# Designing a minibinder for ribonuclease P protein component 4

How does a binder settle onto a surface where greasy side chains lie among positive charges? That was the problem posed by ribonuclease P protein component 4 from Halobacteria. The site mixed valine, leucine and aromatic rings, which favor burial, with arginines, which need water or polar partners.

Target sequence: MDIAAERIERLHELARAAATEDDHDRARYYVRLARRVAERNRLALPRKFRRFTCDRCDAYLRPGRNARVRLQDGHVVITCDCGAHARYPYGNDDGNDEASEREDDTP

Starting minibinder, 94 residues: NEELEYYESISPEELKKEMREERERVIKELESEEEKLKQLGRMFDFYLKLKRRAKKRGEKDAEKMIKELIAEAIGEMMNYPKFDMADVEERLNQ

Predicted structure:
Amino acid sequence: MDIAAERIERLHELARAAATEDDHDRARYYVRLARRVAERNRLALPRKFRRFTCDRCDAYLRPGRNARVRLQDGHVVITCDCGAHARYPYGNDDGNDEASEREDDTP
Amino acid sequence: NEELEYYESISPEELKKEMREERERVIKELESEEEKLKQLGRMFDFYLKLKRRAKKRGEKDAEKMIKELIAEAIGEMMNYPKFDMADVEERLNQ
Repeated sequence: MDIAAERIERLHELARAAATEDDHDRARYYVRLARRVAERNRLALPRKFRRFTCDRCDAYLRPGRNARVRLQDGHVVITCDCGAHARYPYGNDDGNDEASEREDDTP
Repeated sequence: NEELEYYESISPEELKKEMREERERVIKELESEEEKLKQLGRMFDFYLKLKRRAKKRGEKDAEKMIKELIAEAIGEMMNYPKFDMADVEERLNQ
């Protein structure tokens, strides 16, 4: 196991714990530290970790507290309090998907 | 089936309120994070059934309210450390 990857996993756990305690400044500190460790070691943050982080302000996202979730245009959209959006597509972007959000709106 | 028919028979506003309140009540009574996440997943699946039926019936207001319930459930599931967004994406594609 790579020491750098292990450190990034530990920082993810610390960021999640801090955000769970509503200590968003400490959570952001751990996210930033994890990004720095990844950069120094030419690694990407694991996808699970990135999906819980804001690309603009480095917050660890806690829907209902510093972020909100909605379904829009075939995506799960997570909006950080800083105004940044993270979008996660689900299946109907191209096939029947031109109707995914539109089918939700039409008879 | 009987539960689906009930929720289809009340107004969209009542649907959203009752489903949200029931979710809050049930989740609060569970003791472990693992059970809470499992139960949220089951409620998510039920909301998807309601959404698909509302879409087939052309009930736009109901469908919108159910989409809001789905988004709320996703947000609640995200607060659990074992949650994986990929699971939600997969279910939404079915």

All structures and binding outcomes described here came from computation, and none was measured.

At the start, the binder's fourth helix laid Lys67, Ile70, Ala71 and Ile74 against the target's strands, while Met78 nestled among target Phe52, Pro63 and Ile78. The following loop and fifth helix completed the interface. Each mutant was made from, and compared with, the best design so far, called the parent sequence.

Mutant 1. Incorporating histidine in place of Asn79 was predicted to leave affinity about the same. The asparagine had hydrogen-bonded to target Arg62. Histidine instead lay against target Arg62 and Arg65 and bonded to the backbone of Pro63, apparently an even trade. The parent sequence stayed.

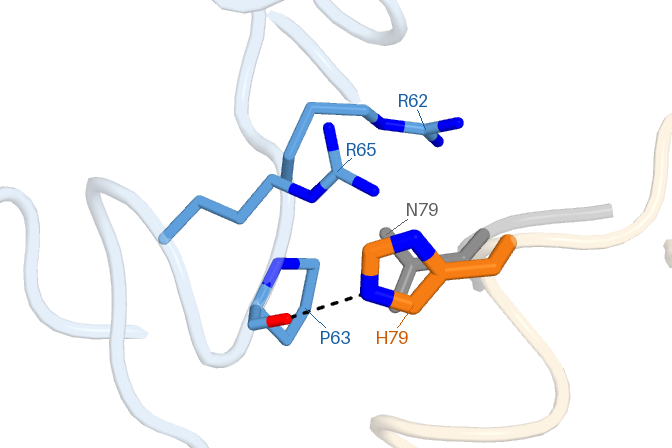
Histidine (orange) in place of binder Asn79 (gray), with target Arg62, Pro63 and Arg65 (blue). Here and below, any dashes link polar atoms that lie close in one sampled model; the description keeps to bonds found in a majority of the models.

Mutant 2. The model suggested that aspartate in place of Phe83, with glutamate in place of Asp84, left affinity far lower. The original loop residues had touched target Phe52 and Lys48, respectively, and the mutant could not be placed reliably. Trading an aromatic contact for a charge was a plausible cause, though neither mutation was tested alone.

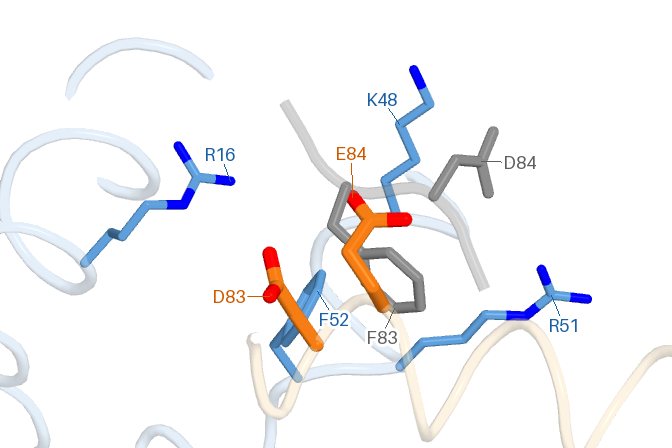
Aspartate and glutamate in place of binder Phe83 and Asp84, overlaid on the parent's pose, with target Lys48 and Phe52.

Mutant 3. With arginine in place of Lys60 and methionine in place of Ala71, the binder was predicted to hold the target far less firmly. Lys60 had made no lasting contact, whereas Ala71 had sat against target Val69 and Arg70. Methionine may have fitted poorly there, but two mutations and no dependable structure left the cause open.

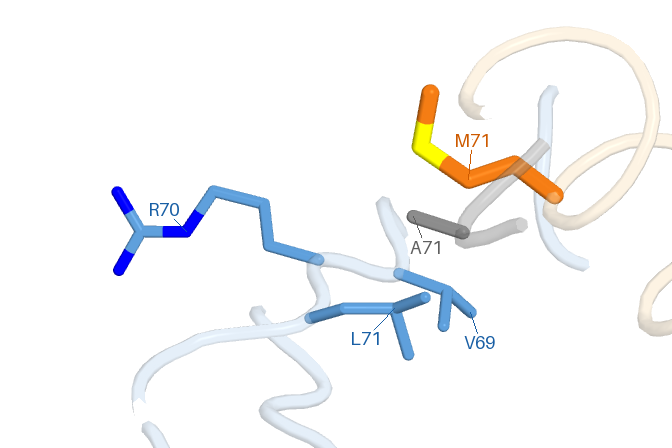
Methionine in place of binder Ala71, with target Val69, Arg70 and Leu71.

Mutant 4. Glutamine in place of Ala71 made little difference to predicted affinity. It kept alanine's partners and hydrogen-bonded to the backbone of target Leu71. The binder shifted, gaining some contacts and shedding others, so a longer side chain seemed tolerable with rearrangement. Alanine was retained.

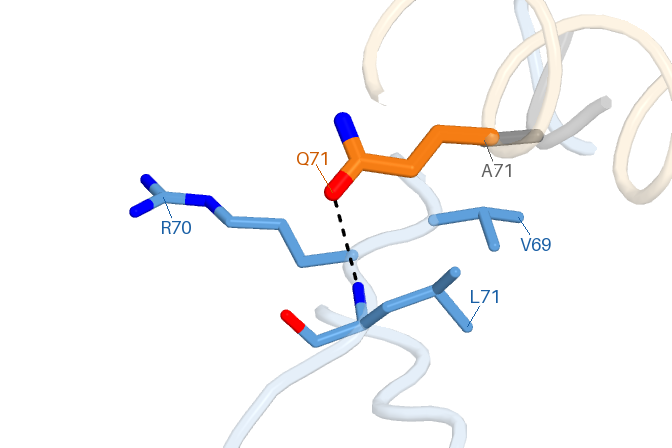
Glutamine in place of binder Ala71, with target Val69, Arg70 and Leu71.

Mutant 5. The model indicated that histidine in place of Lys67 left affinity lower than before. Lysine had rested on target Leu71, a contact that a short, rigid ring might struggle to copy. The mutant's placement was too uncertain to confirm this.

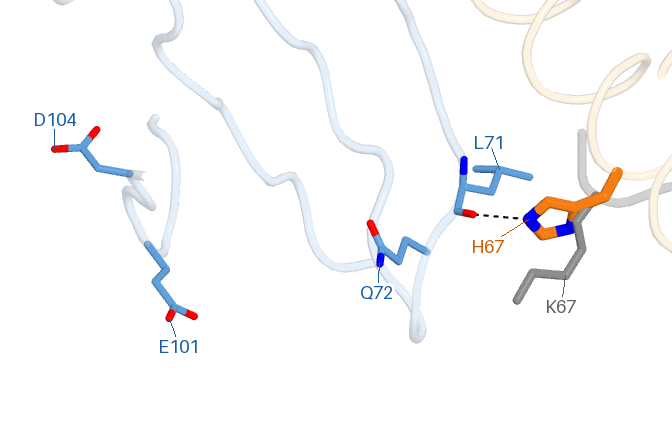
Histidine in place of binder Lys67, with target Leu71, Gln72, Glu101 and Asp104.

Mutant 6. With valine in place of Lys67, the modelled binder held on less firmly. Valine still reached target Leu71, but binder Ile74 parted from target Val76, and binder Asn93 lost its hydrogen bond to the backbone of target Gly91. Touching the leucine was apparently not enough.

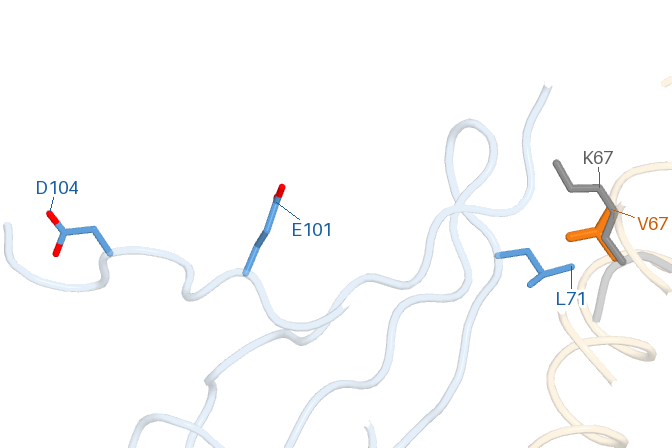
Valine in place of binder Lys67, with target Leu71, Glu101 and Asp104.

Mutant 7. Incorporating tyrosine in place of Pro81 sharply reduced predicted affinity. The proline had leaned on target Arg16, and no trustworthy arrangement emerged without it. Because proline restricts the backbone, it may also have held the binder's loop in shape.

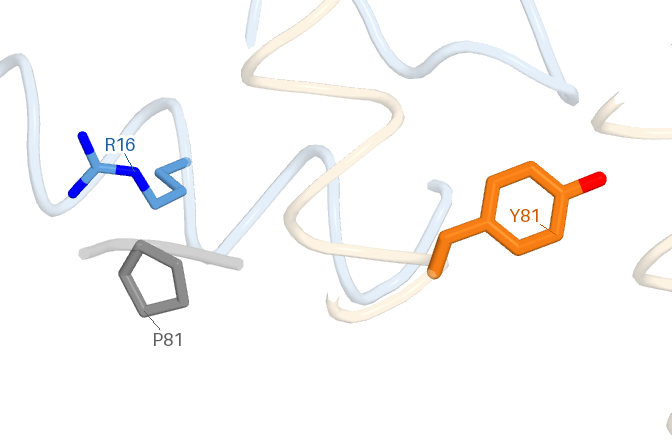
Tyrosine in place of binder Pro81, overlaid on the parent's pose, with target Arg16.

Mutant 8. The model suggested that leucine in place of Glu89 left affinity far higher. Glutamate had formed a salt bridge with target Arg51, whereas leucine tucked against target Val76, Tyr88 and Tyr90. The binder shifted, bringing its Leu92 onto target Leu71 and its Asp84 away from target Lys48. Burying nonpolar surface probably outweighed the lost charge pair, for which water competes. This became the parent sequence.

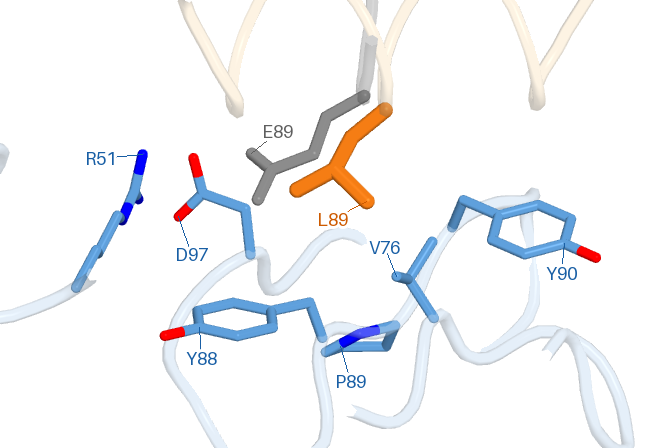
Leucine in place of binder Glu89, with target Arg51, Val76, Tyr88 and Tyr90.

Mutant 9. With methionine in place of Ala86, the binder was expected to hold about as firmly. Alanine had only grazed target Arg51. Methionine reached Pro107, the target's last residue, but a probably mobile tail would offer little anchorage. The mutation was not kept.

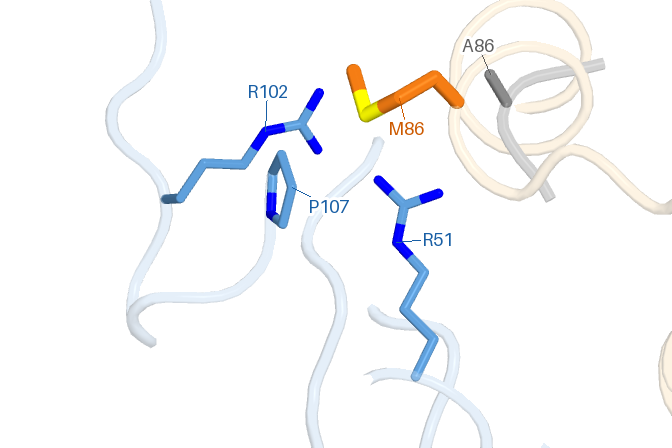
Methionine in place of binder Ala86, with target Arg51, Arg102 and Pro107.

Mutant 10. Introducing tyrosine in place of Leu89 greatly reduced computed affinity. The ring met target Val76 and Tyr90 but missed Tyr88. Binder Met85 also lost target Tyr88, and binder Lys67 left target Leu71. The patch seemed to suit a compact aliphatic group better than a long ring with a polar tip.

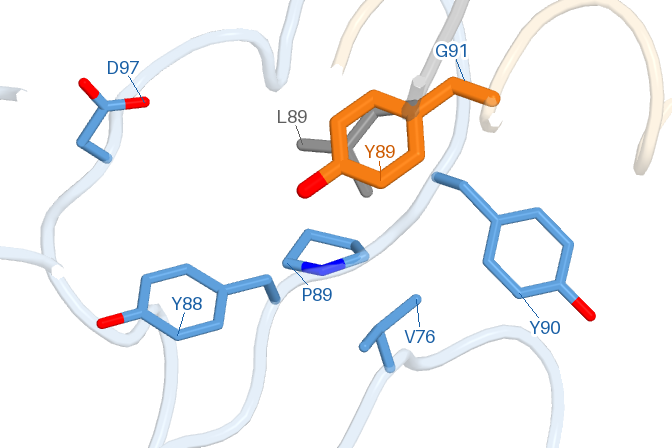
Tyrosine in place of binder Leu89, with target Val76, Tyr88 and Tyr90.

Mutant 11. In the model, lysine in place of Ala71 left affinity lower. Both residues touched target Val69 and Arg70, so the contacts did not explain the drop. Repulsion between the lysine and that arginine was one possibility.

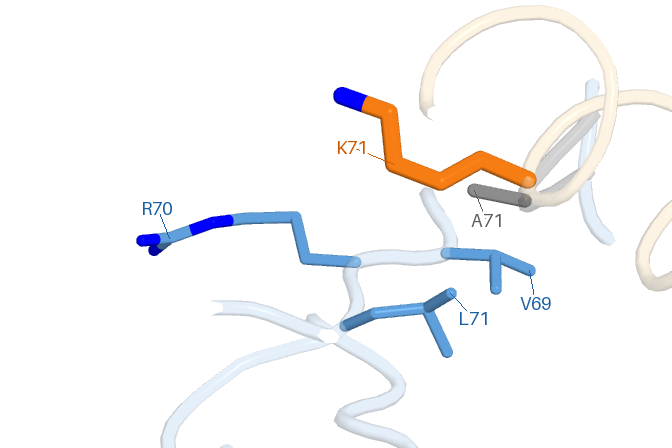
Lysine in place of binder Ala71, with target Val69, Arg70 and Leu71.

Mutant 12. With leucine in place of Glu59 and tyrosine in place of Asn79, the binder was predicted to hold more firmly. Position 59 made no persistent contact before or after. Asn79 had hydrogen-bonded to target Arg62 and, through its own backbone, to target Arg16. Tyrosine instead lay against target Arg62 and Pro63, bonding to Arg65 and the Pro63 backbone. A broad ring bearing a hydroxyl plausibly suited this polar edge, although its share of the gain was not isolated. Both mutations entered the parent sequence.

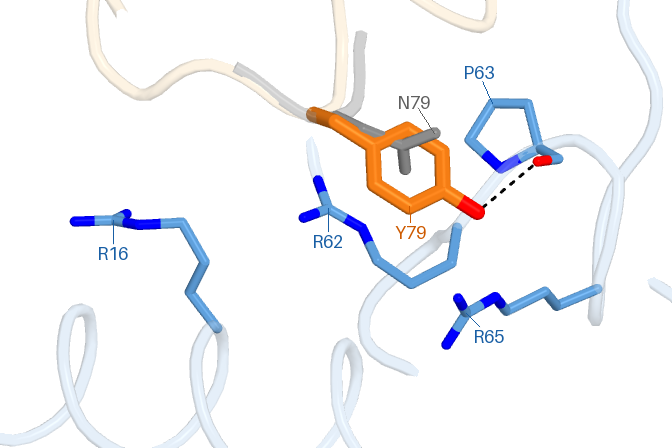
Tyrosine in place of binder Asn79, with target Arg16, Arg62, Pro63 and Arg65.

Mutant 13. Incorporating glycine in place of Ala71 reduced predicted affinity. Without the methyl group, contact with target Val69 and Arg70 nearly vanished. Binder Tyr79 picked up target Thr20 but lost its bond to target Pro63. Glycine's flexibility may also have loosened the helix.

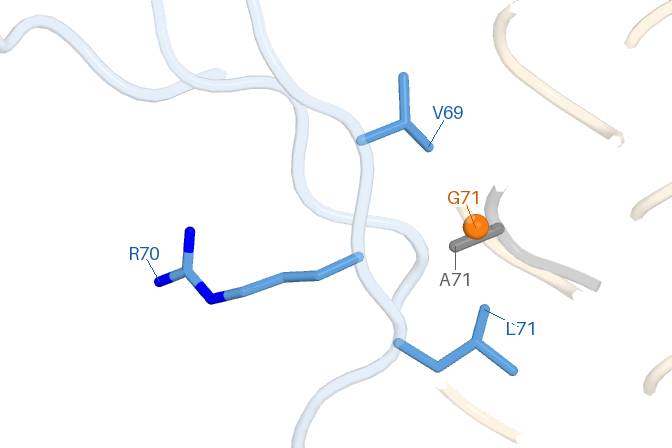
Glycine in place of binder Ala71, with target Val69, Arg70 and Leu71.

Mutant 14. The model suggested that histidine in place of Tyr79, with aspartate in place of Ala86, left affinity roughly where it was. Histidine kept the hydrogen bond to target Pro63 but lost the one to Arg65, while aspartate formed salt bridges with target Arg47 and Arg51. A loss and a gain may have cancelled, or both may have been small. The parent sequence stayed.

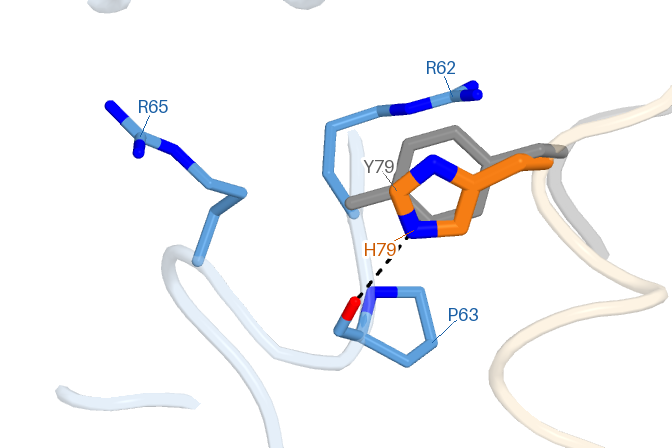
Histidine in place of binder Tyr79, with target Arg62, Pro63 and Arg65.

Mutant 15. With arginine in place of Lys36 and glycine in place of Ala71, the binder's predicted grip weakened. Neither residue at position 36 engaged the target consistently, and glycine again only brushed target Val69 and Arg70. The binder shifted, its Tyr79 losing the bond to target Pro63 and its Phe83 leaving target Phe52. Given mutant 13, glycine was the likelier cause.

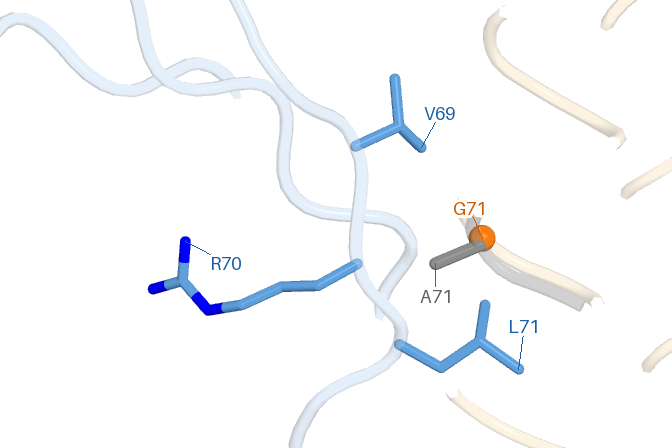
Glycine in place of binder Ala71, shown with target Val69, Arg70 and Leu71.

Mutant 16. Incorporating phenylalanine in place of Lys67 cut predicted affinity steeply. The ring still touched target Leu71, yet binder Tyr79 lost its bond to target Pro63, and binder Phe83 separated from target Phe52. Bulk here may have disturbed the fit farther along the helix.

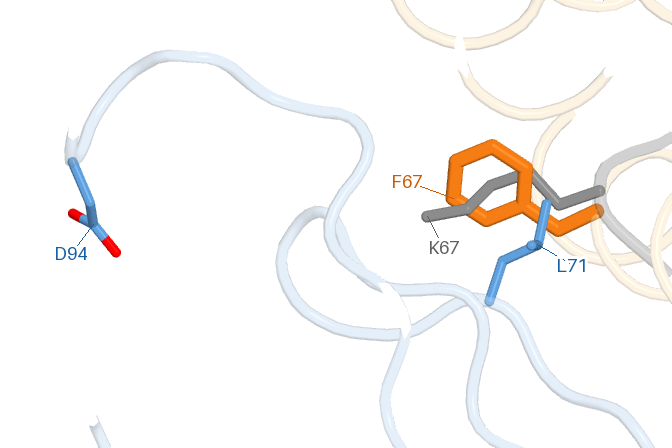
Phenylalanine in place of binder Lys67, with target Leu71 and Asp94.

The best design was mutant 12, carrying Leu59, Tyr79 and Leu89. Its interface was modelled with confidence, and it was predicted to bind far better than the starting design.

Final sequence: NEELEYYESISPEELKKEMREERERVIKELESEEEKLKQLGRMFDFYLKLKRRAKKRGLKDAEKMIKELIAEAIGEMMYYPKFDMADVLERLNQ

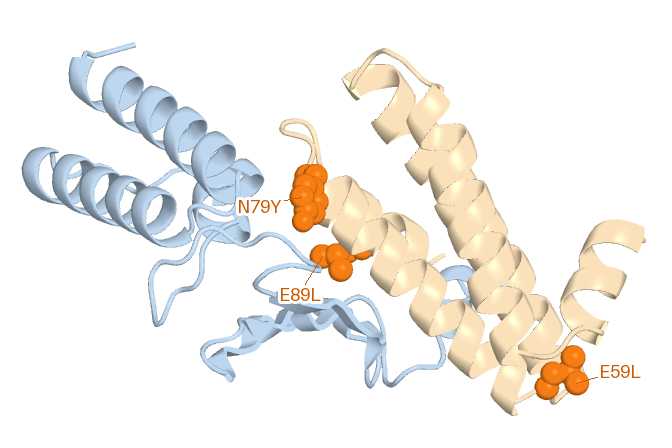
The final complex, with the target pale blue, the binder pale orange and the side chains that differ from the start as orange spheres.

For this target, the predictions favored a nonpolar core with polar edges. Binder Ile70, Ile74, Met78, Met85 and Leu92 supplied packing, though none was varied. The clearest gain came from leucine at binder position 89, against target Val76, Tyr88 and Tyr90, where glutamate and tyrosine both fared far worse. Beside target Arg62 and Arg65, the favored design offered a hydrogen-bonding ring, Tyr79, introduced together with Leu59.

Elsewhere on the binder, the predictions favored flexible Lys67 over rings or valine, and small Ala71 over glycine or lysine, with glutamine tolerated. They also favored keeping Pro81 and, on the weaker evidence of paired mutations, keeping Phe83 and avoiding methionine at position 71.